# Nanobody variants against bacterial holo-[acyl-carrier-protein] synthase

The target, bacterial holo-[acyl-carrier-protein] synthase: MYIVGHSLKIVETRRIAKLMERLGARFETQRFTPTELNVIESNVKRIQYLTGRFATKEAILTVLGQGWSQGISWLDIEVQRMPTGEPSVVLYGNCQKIATKLGIRKWLISISHVSSCAAACAIALGTGSEPVTPKTSVS

The starting nanobody, numbered sequentially along its chain: EVQLVESGGGLVQPGGSLTLSCAASGFTSPIILMAWYRQAPGKKRELVAYITEEGIIRYMDSVKGRFTISRDNAKNSVYLQMNSLRAEDTAVYYCAAILEDSPGLSWGQGTLVTVSS

This is the structural model for those sequences.
Amino acid sequence: MYIVGHSLKIVETRRIAKLMERLGARFETQRFTPTELNVIESNVKRIQYLTGRFATKEAILTVLGQGWSQGISWLDIEVQRMPTGEPSVVLYGNCQKIATKLGIRKWLISISHVSSCAAACAIALGTGSEPVTPKTSVS
Amino acid sequence: EVQLVESGGGLVQPGGSLTLSCAASGFTSPIILMAWYRQAPGKKRELVAYITEEGIIRYMDSVKGRFTISRDNAKNSVYLQMNSLRAEDTAVYYCAAILEDSPGLSWGQGTLVTVSS
């Protein structure tokens, strides 16, 4: 396997908290799937949890070389938790098509929180080797 | 408080079809998402399908092509058309909703679907 791309995103929990307070449940349902919303138990932990998922989706979009306004929905990216406790991701719609076109076969996700922010790292893995040789001239 | 009432469960043979319905009442703000979950014996409750007020629909992989979710805003209802049913679809099916003024899921009481010959 080889690395197709990677990204790190840091998001302030205060930014997410303000959006949730101002926009209510629509902020949540427009950015998170019901599965992502079903696991939150307390208000403080909920904000930290959702901030991490938000950062993860931003990181994935960066690896795909895309913006949200290009026919890509926040709901096309679902951050899940494996039975072993580690985060994972499933892509849908145009995100999935783009990832396939880039040769992405697997994602590695890491999420970390402190009280003021969450950080998410996304690494996209492809199979085989990077495209190489023969190099047509130039350069 | 919102109340969600499921109906349409029952016993059906493999390859058969059922339509589940869920009617919402007693809510004071718009319903912005409706979903179907299911829980098989000894397993976690799992998302089957959902539909947002913007019309985004998602299915779990094992039901894609067999199940169809739809929503009737005039009746405040969500439906799950289940075709080509298999034994592994046997579960209690729950309706869930998210309201504009209340984060988190509100749940129905469930309806049993049994797929058996």

All structures and changes in binding described here are computed predictions, not measurements.

1. The binder receives L33Y in CDR1, and the predicted outcome is a large decline in binding. The leucine rests against target T29 and P34, whereas the tyrosine variant cannot be placed reliably on the target. A long aromatic side chain is probably too much for this space. L33 stays.

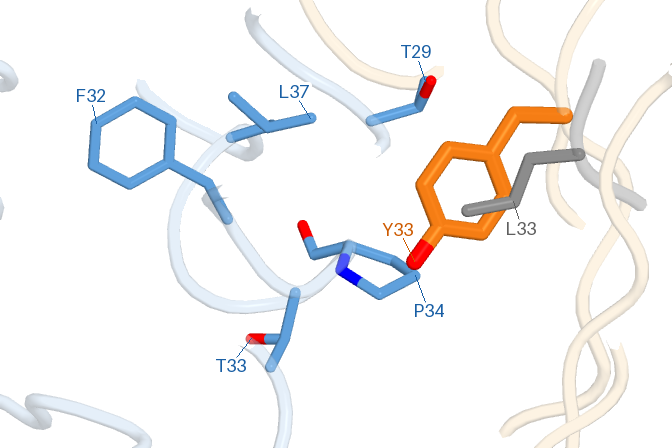
L33Y near target T29, P34 and L37, with the old side chain gray, the new one orange and the target's residues blue. Only one of the repeated predictions is pictured each time, with dashes for its possible hydrogen bonds; the text counts only contacts that most of the models share.

2. Predicted binding strength for the Y50I variant is far lower than for the starting design. In CDR2, Y50 lies against target P34; with isoleucine, the model finds no convincing arrangement of the complex. Aromatic rings sit well on proline, and a shorter, branched side chain may be unable to supply that flat face. Y50 is kept.

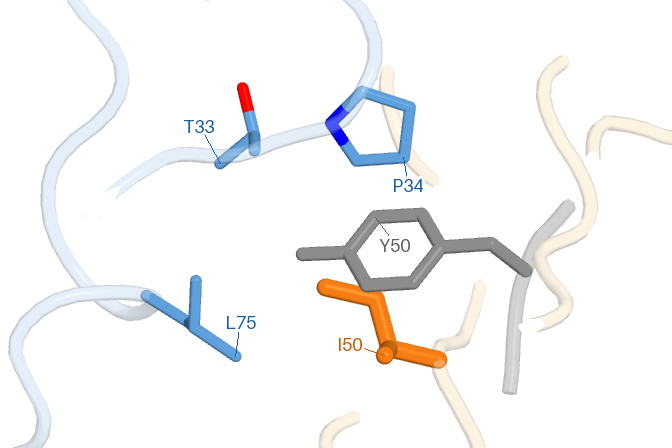
Y50I beside target T33, P34 and L75.

3. In the model, I32G renders the binder less sticky toward the target. I32, in CDR1, covers target A25, R26 and T29 along a helix, and the glycine variant's placement is uncertain. Removing the side chain presumably gives up that packing and may loosen the loop. The starting design remains the best so far.

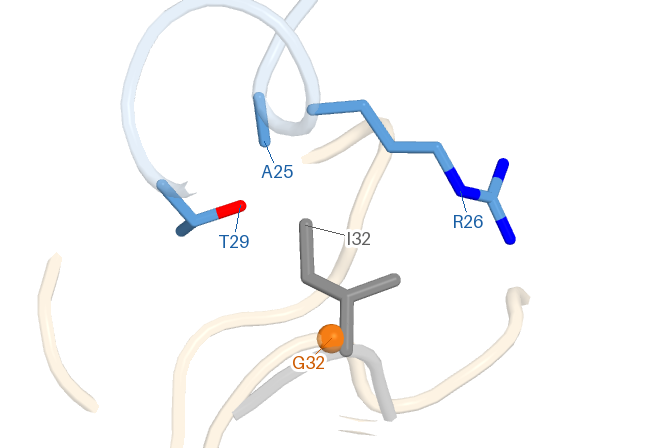
I32G laid onto the earlier design's pose, with target A25, R26 and T29.

4. The same position is changed by I32L, and the predicted outcome is an improvement. Leucine meets target A25, R26 and T29 just as isoleucine does, while binder L33 loses touch with T29. Branching farther from the backbone may suit the helix surface, though the contacts alone do not explain the gain. I32L is carried forward.

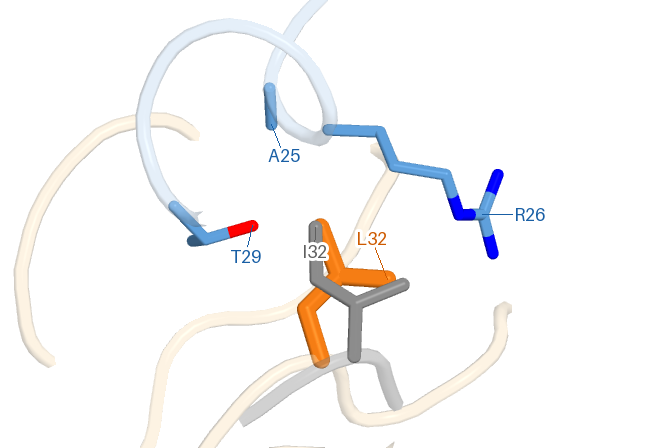
I32L against target A25, R26 and T29.

5. Computed binding for R58K/L99V is far weaker than for the best design so far. In CDR2, R58 forms a salt bridge with target D76 and leans on Y92; lysine keeps the bridge but lies against target L75 instead. In CDR3, L99 only grazes target A25, and valine makes no lasting contact. Elsewhere, binder E54 loses its hydrogen bond to target Q30, and binder I56 leaves L75. Binder Y37 gains a hydrogen bond to the target backbone at T35, and binder L105 reaches target P34. The interface seems to shift, but neither replacement can be blamed alone. Both are dropped.

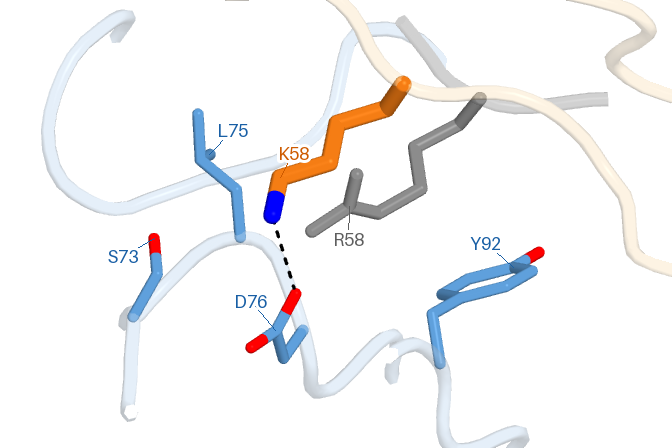
R58K among target S73, L75, D76 and Y92.

6. R58L is predicted to make the binder much less sticky. Leucine cannot reproduce arginine's salt bridge to target D76, and no dependable structure emerges to show whether it still reaches target Y92. The loss of both charge and length is a plausible cause. R58 stays.

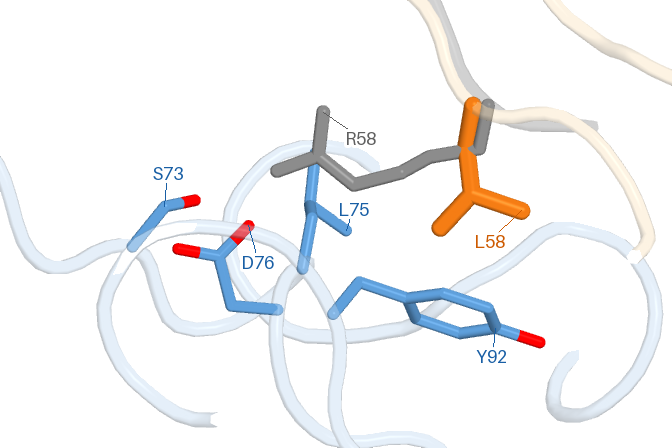
R58L with target S73, L75, D76 and Y92.

7. L105F is introduced in CDR3, and modelled binding improves. Leucine touches target N38; phenylalanine keeps that contact and extends to target P34 and L37. The broader ring appears to cover a hydrophobic patch that leucine leaves partly open. L105F joins I32L in the best design so far.

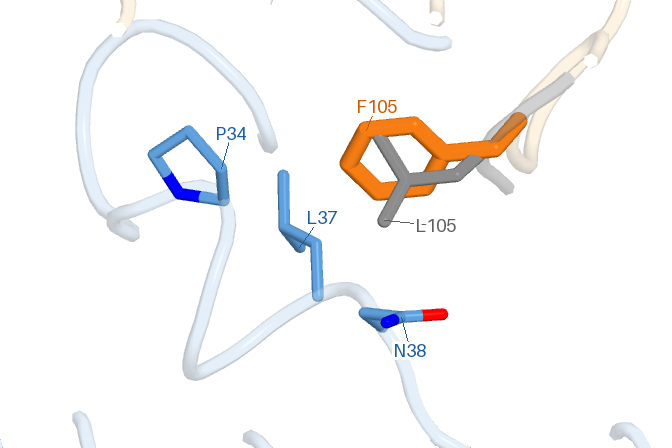
L105F against target P34, L37 and N38.

8. Expected binding strength for L33A/F105Y is far below that of the best design so far. Binder L33 and F105 both contact target P34, with F105 also on L37 and N38, and the variant has no well-defined position on the target. Alanine removes packing surface, while tyrosine may push a hydroxyl into a nonpolar contact. Either or both could be responsible, and neither is kept.

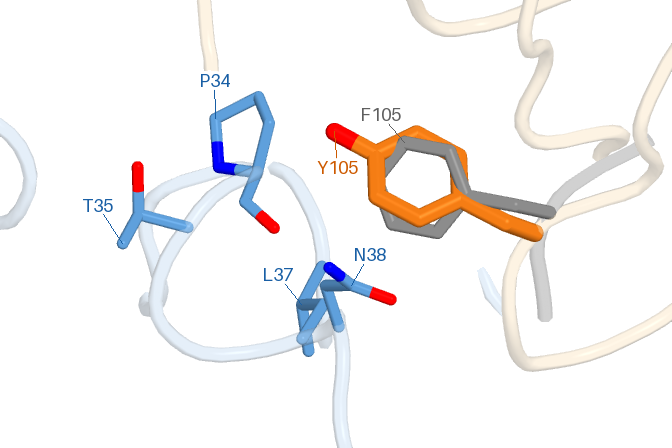
F105Y near target P34, T35, L37 and N38.

9. L33D leaves the binder far less sticky in the prediction. Leucine sits on target P34, but with aspartate the model cannot settle on a binding mode. Burying a carboxylate against proline would cost it its water without offering a countercharge, which likely accounts for the drop. L33 is retained.

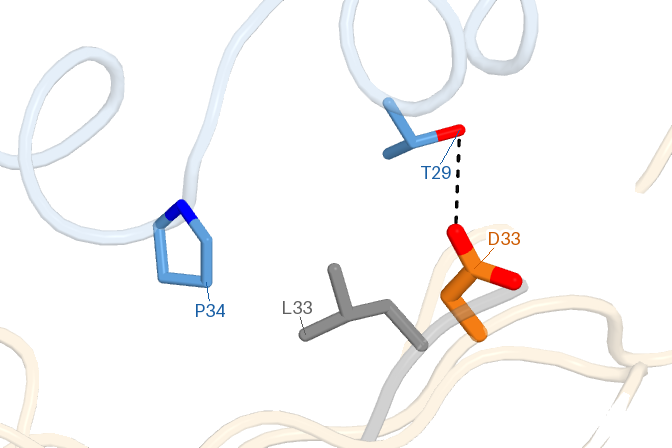
L33D beside target T29 and P34.

10. The binder takes E54D/G104Y, and the computed outcome is better binding. In CDR2, the shorter D54 gives up glutamate's hydrogen bond to target Q30. In CDR3, G104 has no persistent partner, whereas Y104 lies against target R46; binder I98 also gains contact with target L37. An aromatic ring against arginine is an attractive explanation, but the replacements are not tested separately. Both are carried forward.

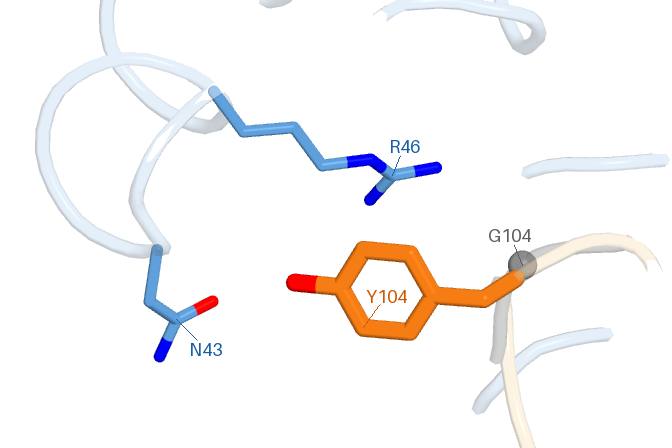
G104Y with target N43 and R46.

11. Predicted binding strength for Y50F is about level with the best design so far. Either ring rests on target P34. Taken with the large loss for isoleucine, this suggests that the aromatic face matters and the hydroxyl adds little. With no clear gain, Y50 stays.

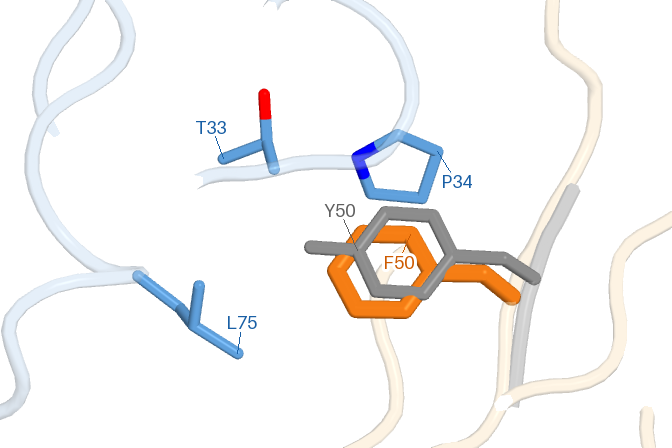
Y50F beside target T33, P34 and L75.

12. P103S, in CDR3, renders the modelled binder less sticky. Proline packs against target R46 and also makes a backbone hydrogen bond with it. Serine keeps that bond and adds another to target E28, but loses the packing. The new polar contact apparently does not repay the loss of proline's surface, or perhaps its rigidity. P103 is kept.

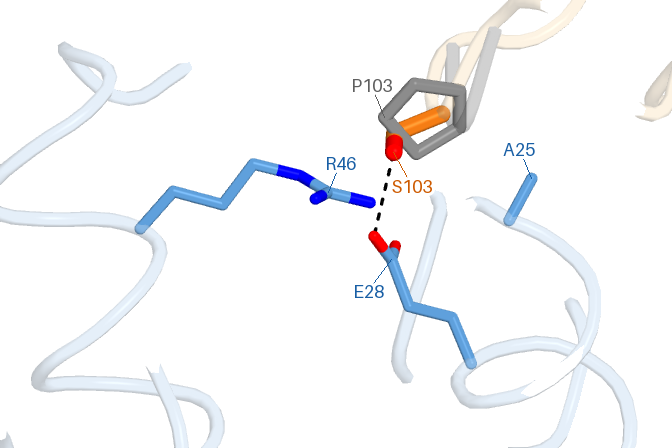
P103S near target A25, E28 and R46.

13. R58V/P103I is made in the binder, and the predicted result is a steep decline. V58 still touches target Y92 but has no salt bridge to D76. I103 preserves proline's contacts with target R46 and adds packing against A25 and E28, while binder Y104 comes off R46. The missing charge is a reasonable suspect given R58L, though a disturbed CDR3 could also contribute. Neither replacement is retained.

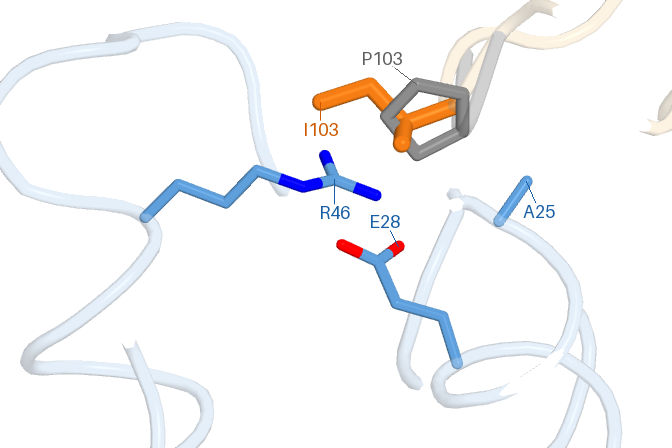
P103I with target A25, E28 and R46.

14. Modelled affinity for L33V is roughly that of the best design so far. Valine contacts target T29 in place of P34, and the binder's framework residue L47 also loses P34. A somewhat smaller aliphatic side chain thus seems tolerated, trading one contact for another. L33 remains.

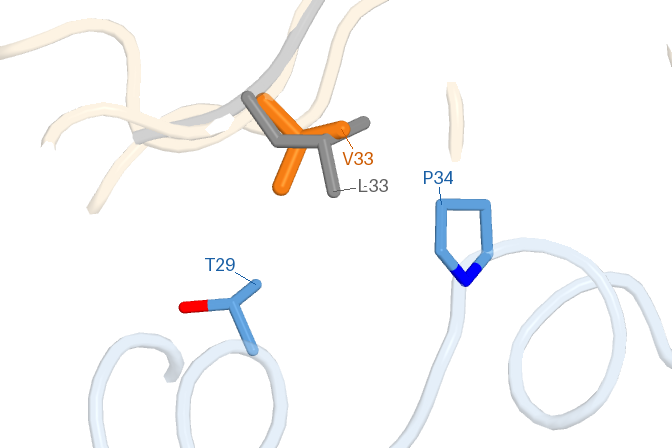
L33V beside target T29 and P34.

15. L33G is expected to make the binder far less sticky. Glycine has no side chain to take over leucine's contact with target P34, and the variant's docking is unresolved. Together with the other replacements here, this points to a need for a medium-sized hydrophobic group. L33G is discarded.

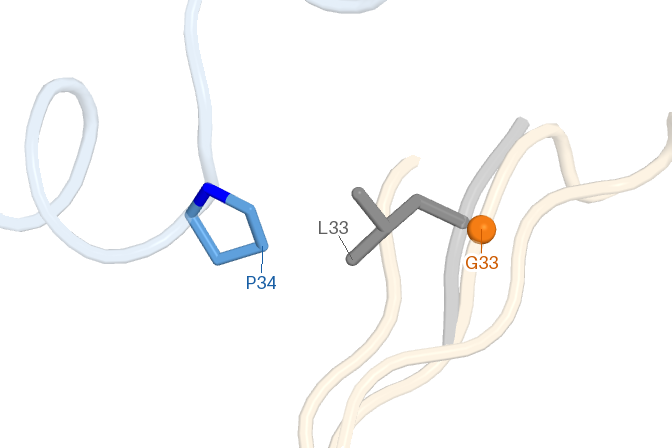
L33G laid onto the earlier design's pose, with target P34.

The best design overall is design 10, which carries I32L/E54D/G104Y/L105F. It is predicted to bind far better than the start, and its interface is modelled with confidence.

Its sequence: EVQLVESGGGLVQPGGSLTLSCAASGFTSPILLMAWYRQAPGKKRELVAYITEDGIIRYMDSVKGRFTISRDNAKNSVYLQMNSLRAEDTAVYYCAAILEDSPYFSWGQGTLVTVSS

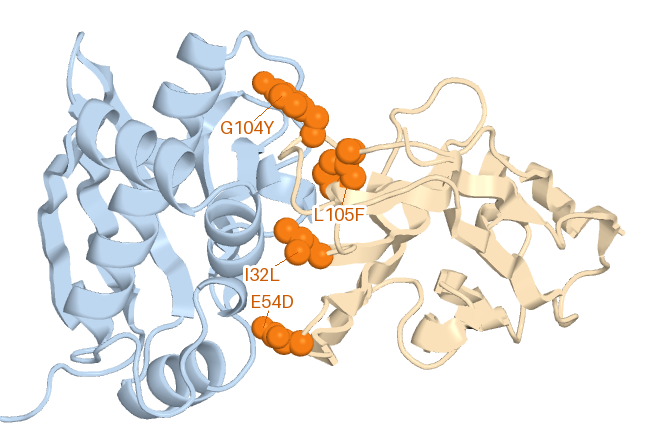
The whole final complex, with the target pale blue, the binder pale orange and the side chains that differ from the start as orange spheres.

The predictions favor a binder that surrounds target P34 with nonpolar surface, here from L33, L47, Y50 and F105. Binder position 33 suits leucine or valine, position 50 an aromatic ring, and position 105 phenylalanine over leucine. Against the target helix bearing A25, R26 and T29, leucine is the best residue tried at binder position 32.

Around this core, the favored design pairs binder R58 with target D76, and binder E53 and E100 with target R26, although those glutamates are never varied. Binder P103 and Y104 cover target R46, with the tyrosine's benefit seen only alongside E54D.

In the binder, the predictions argue against glycine at 32 or 33, aspartate or tyrosine at 33, isoleucine at 50, an uncharged aliphatic residue at 58, and serine at 103. An added hydrogen bond or extra packing is no assurance of better predicted binding when existing contacts are lost in exchange.